Mutating a minibinder against a Lachnospiraceae protein

The target is the dinitrogenase iron-molybdenum cofactor biosynthesis domain-containing protein from Lachnospiraceae.

Target sequence: MIIAVTYDPDNKEVFQHFEETRFFKLYNIEKNVIIDSSVASTDGQGHCALAGILRRIGVNAVICGDIEDNALVTLAQLGIRVFDGVYGSCDEAAEQFAKGNLDCCESTANCDMEEARLA

Starting binder sequence: NPPSANGRMTLSDMLAAARIVDRLERAGELRAEALSESEKELIRFMARSARFMSRRYGRRILELAAQQ

Structure prediction before any mutation:
């Protein structure tokens, strides 16, 4: 499975503004393990074109920070899962995704699956 | 940077490679002879990154690169 993380090359962290990302880090994940990764430039493409490209090349999920609703809907309509509000290291975010851990806010007590406890 | 620069992959290059595969499959012939010199270079470059594309496109890119 292929995932794409919005990537800031200056600090290797998740780039926070999906619509302005200049890079994605692509991860090939097999059986919960990252097999390989590589950085790809968006080459200045707008988010609508990016969504179509990601779908066509076979990206299954996107990890990002902030994302506008229209971009989120576009990705979802193409069958791409979106994990937004993610910060910190791209490699760590991809690792957490591969383990099935990205659905929660691990760094807070407000995890929605634990929200019976108010998160 | 040009594809031969060894680390600079763009989503535009990945899309271009996918379009080449689609064109050749529609023609019924996955042969490197049908590629221009610039397309051959792109396919050779993208062979390194075929594992970051769908299985279909990745396999076809590797096949075309092997013919060169």
């Amino acid at each position: 499975m292929i995932i794409a993380v919005t990537y800031d090359p200056d600090n290797k962290e998740v780039f926070q503004h999906f619509e302005e990302t200049r890079f994605f880090k692509l991860y090939n994940i097999e059986k919960n393990v990252i097999i390989d990764s590589s950085v790809a430039s968006t080459d200045g493409q707008g988010h609508c074109a990016l969504a179509g490209i990601l779908r066509r090349i076979g990206v299954n999920a996107v990890i990002c920070g902030d994302i506008e609703d229209n971009a989120l809907v576009t990705l979802a309509q193409l069958g791409i899962r979106v994990f937004d509000g993610v910060y910190g290291s791209c490699d760590e975010a991809a690792e957490q995704f591969a383990k099935g851990n990205l659905d929660c806010c691990e760094s807070t007590a407000n995890c929605d699956m634990e929200e019976a406890r108010l998160a | 940077n040009p594809p031969s620069a060894n680390g600079r992959m763009t989503l535009s290059d990945m899309l271009a490679a996918a379009r080449i595969v689609d064109r050749l499959e529609r023609a019924g012939e996955l042969r490197a002879e049908a590629l221009s010199e610039s397309e051959k270079e792109l396919i050779r470059f993208m062979a390194r990154s075929a594992r970051f594309m769908s299985r279909r496109y990745g396999r076809r890119i590797l096949e075309l690169a092997a013919q060169q």

Every structure and effect described here is computed, not measured.

What happens to binding when the binder carries R8W+L11M+M14F+M53T? It is predicted to deteriorate sharply. In the starting binder, L11 rests against target F24, A40 and T42, M14 against target L26 and I57, and M53 against target I57. The mutant cannot be placed reliably on the target, perhaps because three hydrophobic contacts change at once.

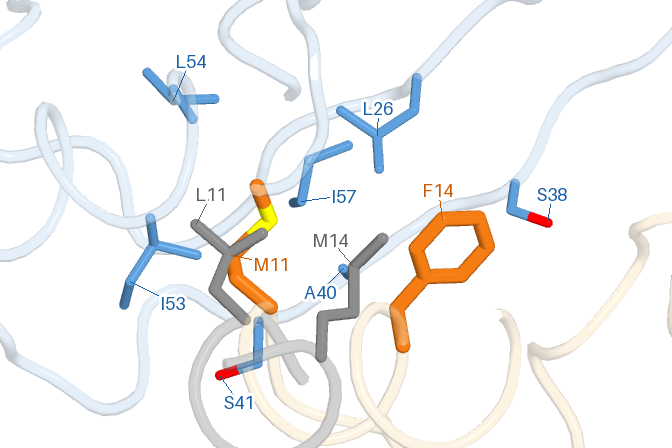
L11M and M14F near target L26, A40 and I57, with old side chains gray, new ones orange and target residues blue. Dashes in these pictures mark polar contacts in a single prediction; the text goes by what most predictions agree on, which may be fewer bonds.

Might S4N+R8T+S49Y be expected to bind more poorly than the starting design? No; it is expected to bind better, and it becomes the best design so far. Binder position 4 has no lasting contact either way, T8 grazes target V39 and S41 where R8 grazed target F23 and S41, and Y49 newly brushes target S38. The tyrosine may extend the interface, but such light contacts do not settle the cause.

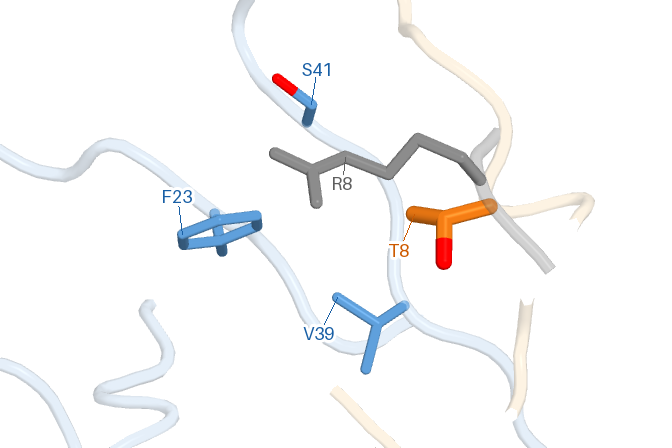
R8T beside target F23, V39 and S41.

Is M9L+T10Y+M14W likely to make this new binder stickier? No, it is modelled as far less sticky. All three positions keep their partners, though binder S12 loses its hydrogen bond to target Q45. Tryptophan may fit against target L26 and I57 less comfortably than flexible methionine, but the contacts explain little.

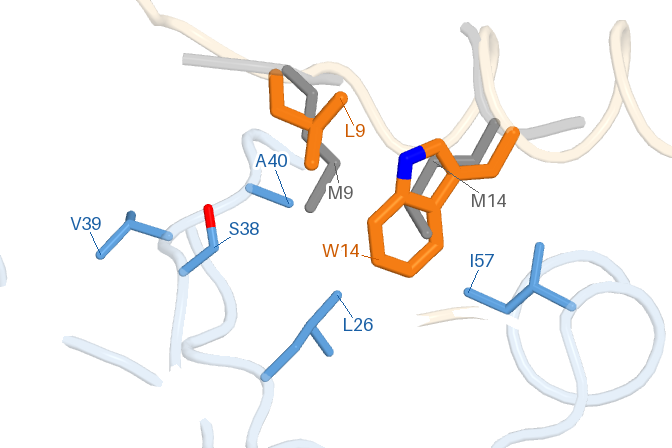
M9L and M14W with target L26, A40 and I57.

Is complex formation favoured or disfavoured by T10M+Y49H+M53I+S54W? It is predicted to be strongly disfavoured. Binder residue 53 moves from target I57 to target L26 and D36 through S38, the patch that binder F52 covers in the starting design, while W54 leans on target I57. Binder R51 loses contacts with target N28 and D36, suggesting that the loop slips out of register.

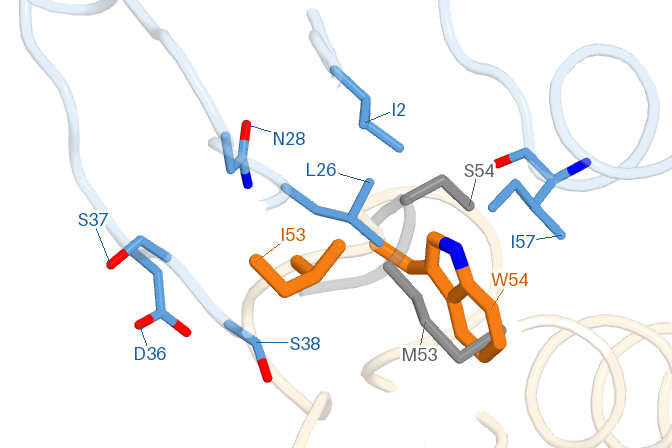
M53I and S54W near target L26, D36 and I57, with the old binder laid onto the new pose.

Could T10P+L11I+Y49H boost predicted affinity for the target? No, it is predicted to reduce binding. Binder I11 keeps the backbone hydrogen bond to target S41 but trades target F24 and A40 for T42, L50 and I53. Binder P10 only skims target S41 and D43, where threonine sat closely. A rigid proline beside a beta-branched residue may seat this segment less well.

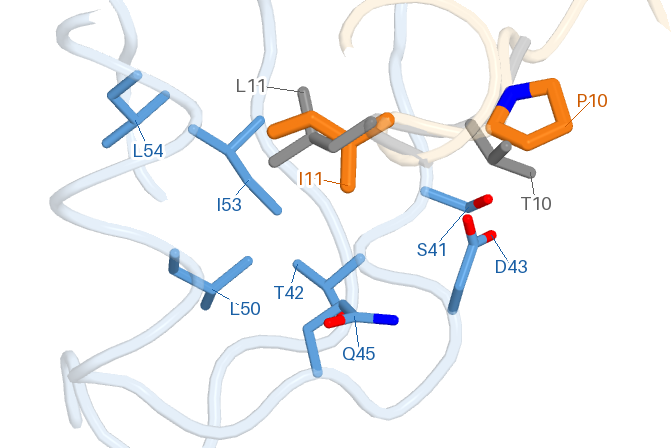
L11I and T10P among target S41, T42, D43, L50 and I53.

Compared with the best design so far, does T8V+L11Q+R19I improve binding? No, predicted binding declines steeply. R19I removes a positive charge near target R56, but binder Q11 leaves target F24 and A40 and hydrogen bonds to the backbone of target G46. Binder M9, M14 and M53 each lose a contact too. Placing a polar amide against target L50 and I53 may cost more than the new bond repays.

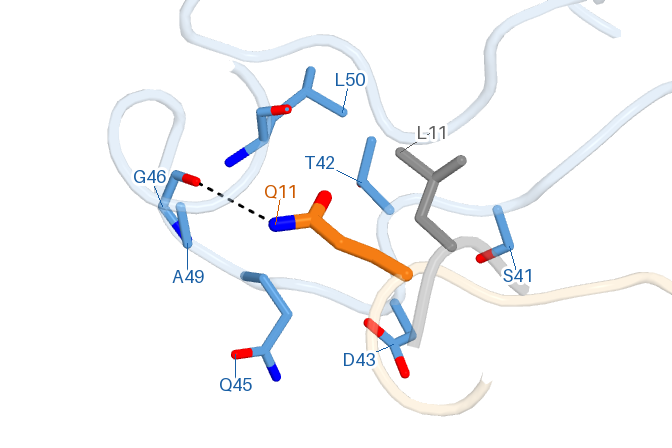
L11Q with target T42, Q45, G46 and L50.

How does binding respond to L11M+D22G+F52V? It is expected to weaken greatly. Binder G22 gives up the salt bridge to target R56, the smaller V52 no longer reaches target N28, and M11 keeps target F24 but leaves A40. Glycine may also loosen the binder's first helix.

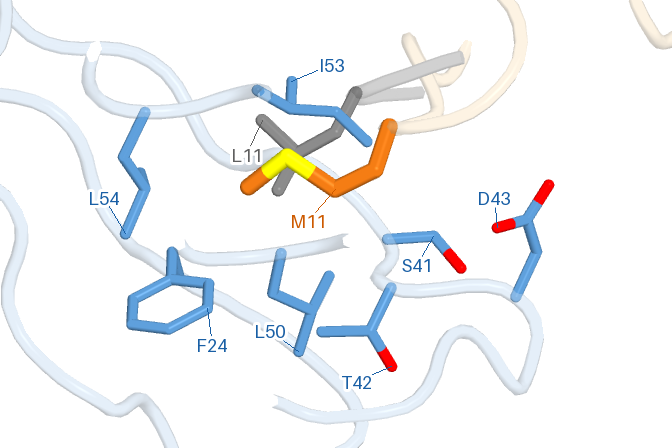
L11M among target F24, T42, L50 and I53.

Might the N1D+M14V+L15Y+F52L mutant bind more poorly? Yes, poorer binding is expected. Binder V14 keeps target I57 but falls short of L26, and binder L52 exchanges target N28 for Y27. Binder Y15 retains leucine's partners, target I53 and R56. The smaller side chains at 14 and 52 plausibly cover the hydrophobic surface less fully.

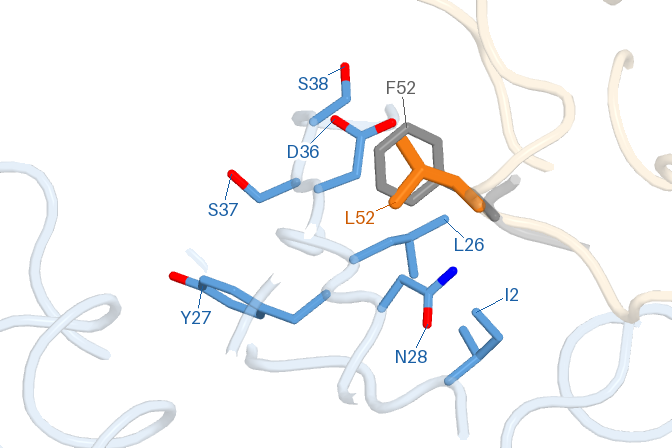
F52L against target L26, Y27, N28 and D36 through S38.

Is N1D+A18S+D22E+Y49T likely to make the binder stickier? No, it is predicted to be much less sticky. Binder E22 still pairs with target R56, S18 and T49 remain glancing contacts, and only the bond from binder S12 to target Q45 disappears. The contacts do not account for so large a drop.

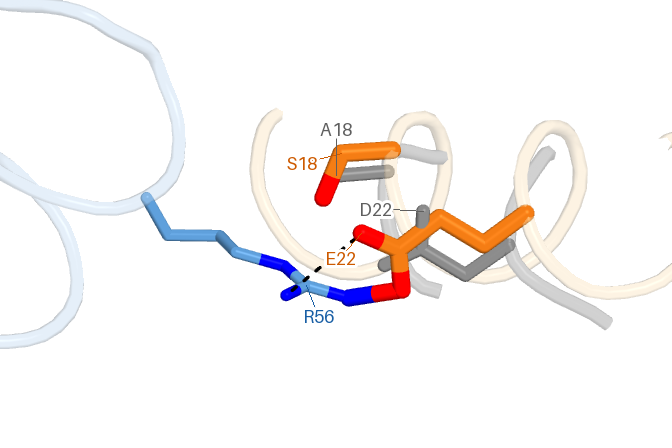
D22E and A18S beside target R56.

Does S12E+D22L+S54I favour or disfavour the complex? It is predicted to disfavour it heavily, and no dependable bound arrangement emerges. Binder S12 had hydrogen bonded to target D43 and Q45, D22 had paired with target R56, and the S54 backbone had bonded to target I57. Glutamate may repel target D43, and leucine cannot form a salt bridge.

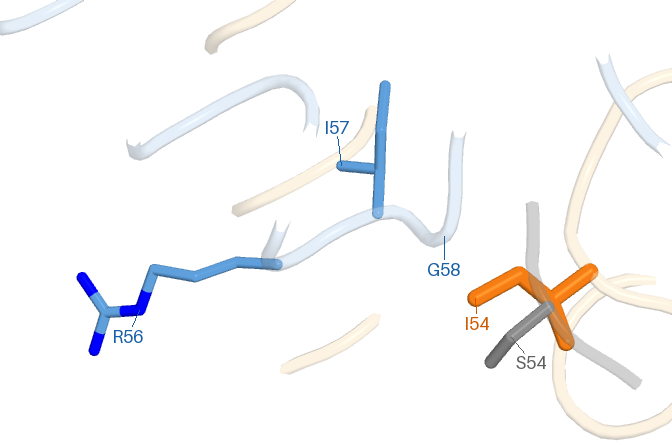
S54I near target R56, I57 and G58.

Could T10S+R19N+R51A+M53Y raise affinity? Yes, it is expected to boost binding, and this mutant becomes the best design so far. Binder N19 hydrogen bonds to target R56, where arginine had brought two positive charges together. Binder A51 gives up the salt bridge to target D36 but keeps its backbone bond to target N28. Binder Y53 stays on target I57, S10 touches more lightly, and L11 gains target L54. Relief of charge repulsion is a plausible cause, although no mutant isolates it.

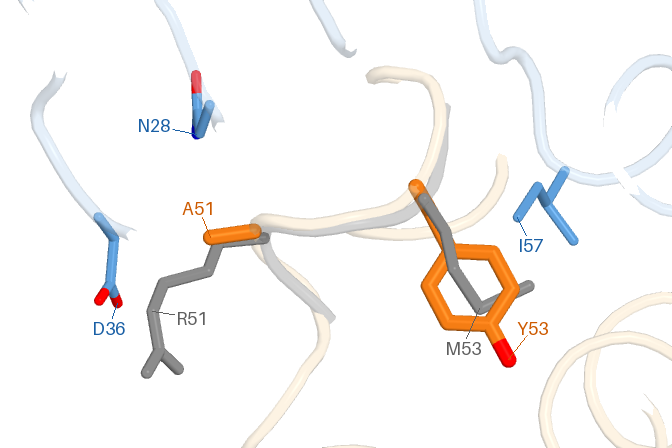
R51A and M53Y with target N28, D36 and I57.

Against this new best design so far, does L15H+A18P+D22E+Y49F improve binding? No, modelled binding falls a long way, leaving no trustworthy pose. Proline at binder position 18 probably disrupts the helix that presents N19 and D22 to target R56, and histidine may suit target I53 less well than binder L15 does.

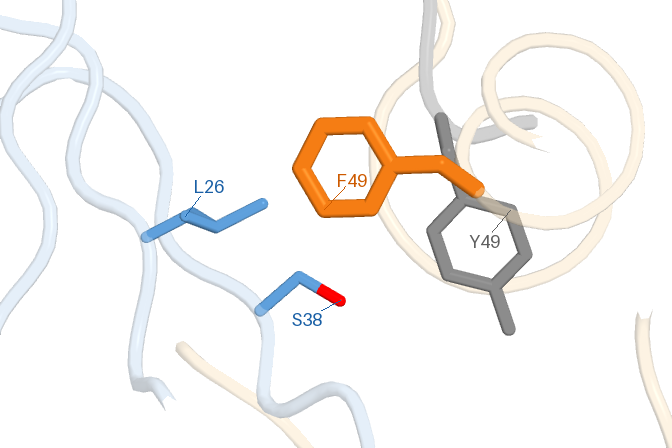
Y49F near target L26 and S38.

What becomes of binding with L11E+N19Q+A51G? Computed binding deteriorates severely, and the mutant's position is uncertain. Binder L11 had nestled among target F24, A40, I53 and L54, a nonpolar site where burying glutamate should be costly. The longer Q19 might also miss the bond to target R56.

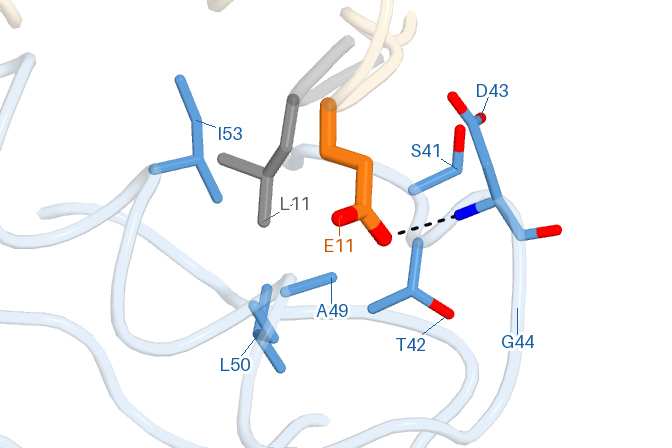
L11E with target T42, D43, L50 and I53.

Should N19Y+A51L+Y57P be expected to bind more poorly? Yes, far poorer binding is expected, with no credible complex to inspect. Tyrosine may be too large to reproduce the bond from binder N19 to target R56. Binder Y57 only grazed target R56 and I57, but proline could distort its helix.

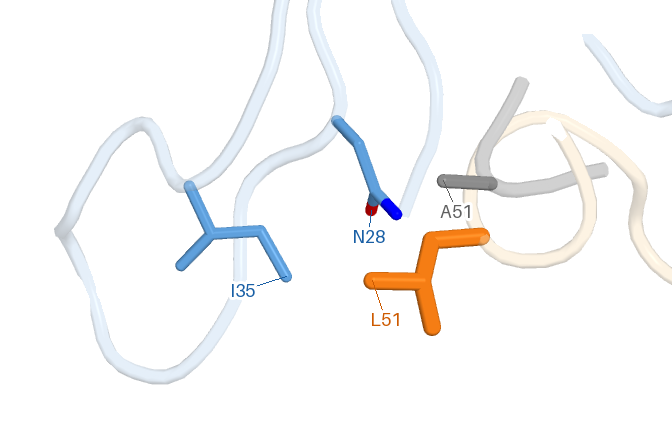
A51L beside target N28 and I35.

Would S10K+L11D+Y53R make the binder stickier? No, it is modelled as far less sticky, and it finds no convincing placement. Charged residues replace both binder L11, in its hydrophobic site, and Y53, which lay on target I57. Stripping water from those charges would probably bring little in return.

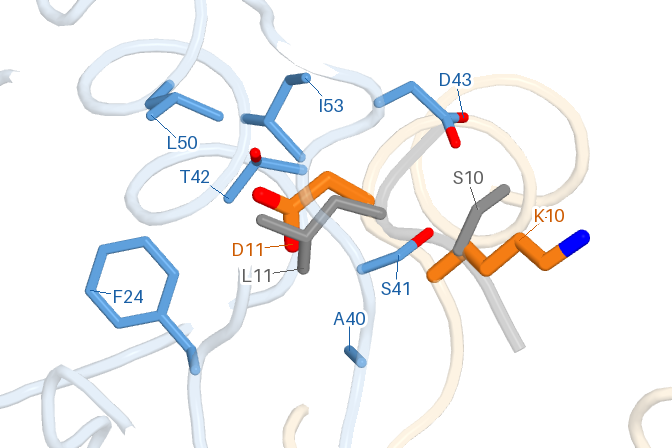
L11D and S10K near target F24, A40, S41 and D43, with the mutant laid onto the earlier design's pose.

Is association favoured or disfavoured by L11Q+A18G+D22E+A51R? Strongly disfavoured, in the prediction, with no reliable pose. Arginine at binder position 51 once paired with target D36, but any benefit from restoring it may be outweighed by a polar residue at 11 and a helix-loosening glycine at 18.

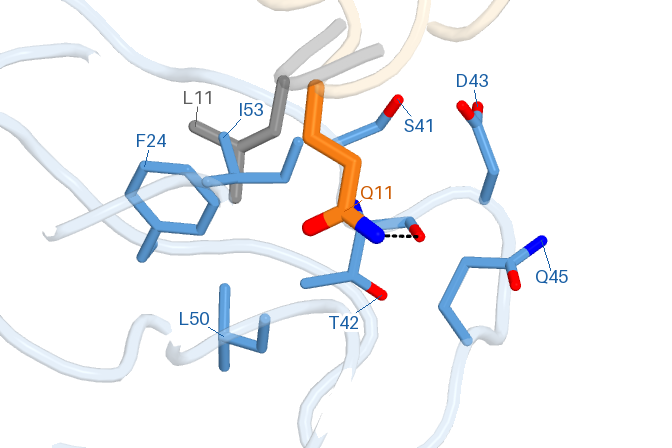
L11Q among target F24, T42, L50 and I53.

Could M14Y+Y49T+Y57D strengthen binding? No, a large reduction is predicted. Binder D57 gains a salt bridge to target R56, but N19 loses its bond to that arginine, T49 lets go of target S38, and M9 leaves target A40. Binder Y14 still meets target L26 and I57, though its rigid ring may displace its neighbours.

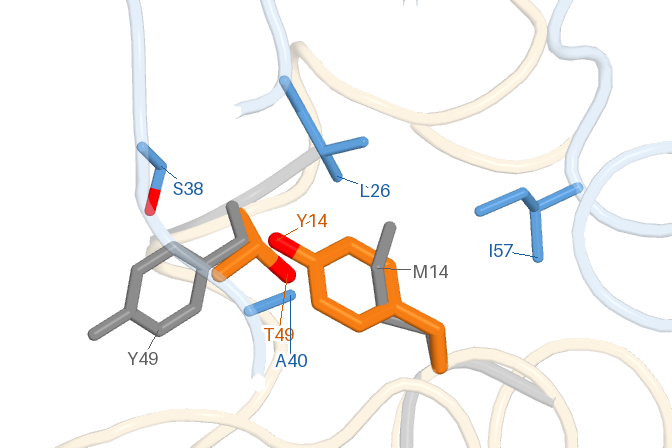
M14Y and Y49T with target L26, S38, A40 and I57.

Does L11K+D22E+F52Y bind better than the best design so far? No, predicted binding declines sharply, and the bound geometry is unresolved. Lysine brings a charge to the nonpolar site of binder L11, and tyrosine adds a hydroxyl where binder F52 lay across target L26, N28 and D36 through S38. Either could contribute, as could the longer acid at 22.

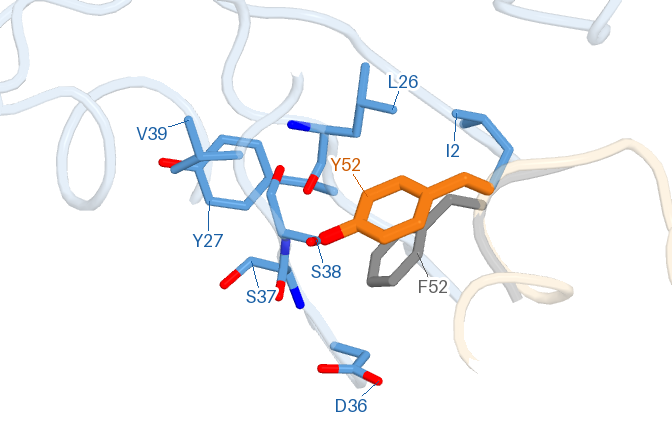
F52Y near target L26 and D36 through S38, with the mutant laid onto the earlier design's pose.

The best design overall carries S4N+R8T+T10S+R19N+S49Y+R51A+M53Y and is predicted to bind far better than the start, with a confidently modelled interface.

Its sequence: NPPNANGTMSLSDMLAAANIVDRLERAGELRAEALSESEKELIRFMARYAAFYSRRYGRRILELAAQQ

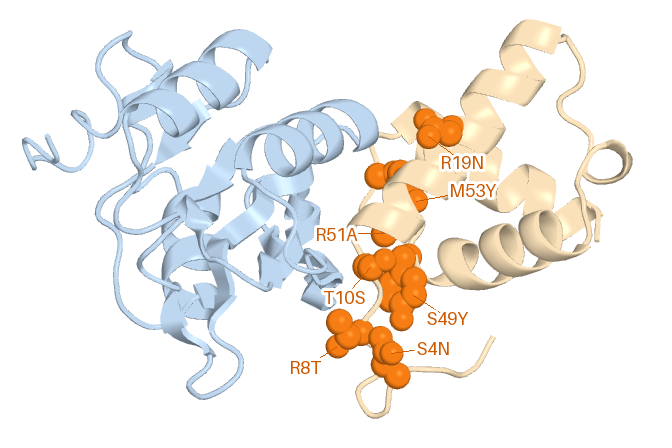
The whole final complex, with the target pale blue, the binder pale orange and side chains that differ from the start as orange spheres.

The predictions favour a hydrophobic centre: binder L11 on target F24, A40, I53 and L54, binder M14 on target L26 and I57, binder L15 on target I53 and R56, and binder F52 across the target's strands. Binder Y49 and Y53 flank it on target S38 and I57. Backbone hydrogen bonds tie binder M9 and L11 to target S41, binder A51 to target N28, and binder S54 to target I57. Short polar side chains complete the interface, with binder N19 and D22 engaging target R56 and binder S12 bonding to target Q45.

Because mutations always come in groups, preferences at single positions are inferences. With that caution, the predictions favour keeping leucine at binder positions 11 and 15, methionine at 14, aspartate at 22 and phenylalanine at 52, since even conservative replacements appear only in poorer mutants. They argue against polar or charged residues at 11, aromatic rings at 14, positive charge facing target R56, and proline or glycine within the binder's helices.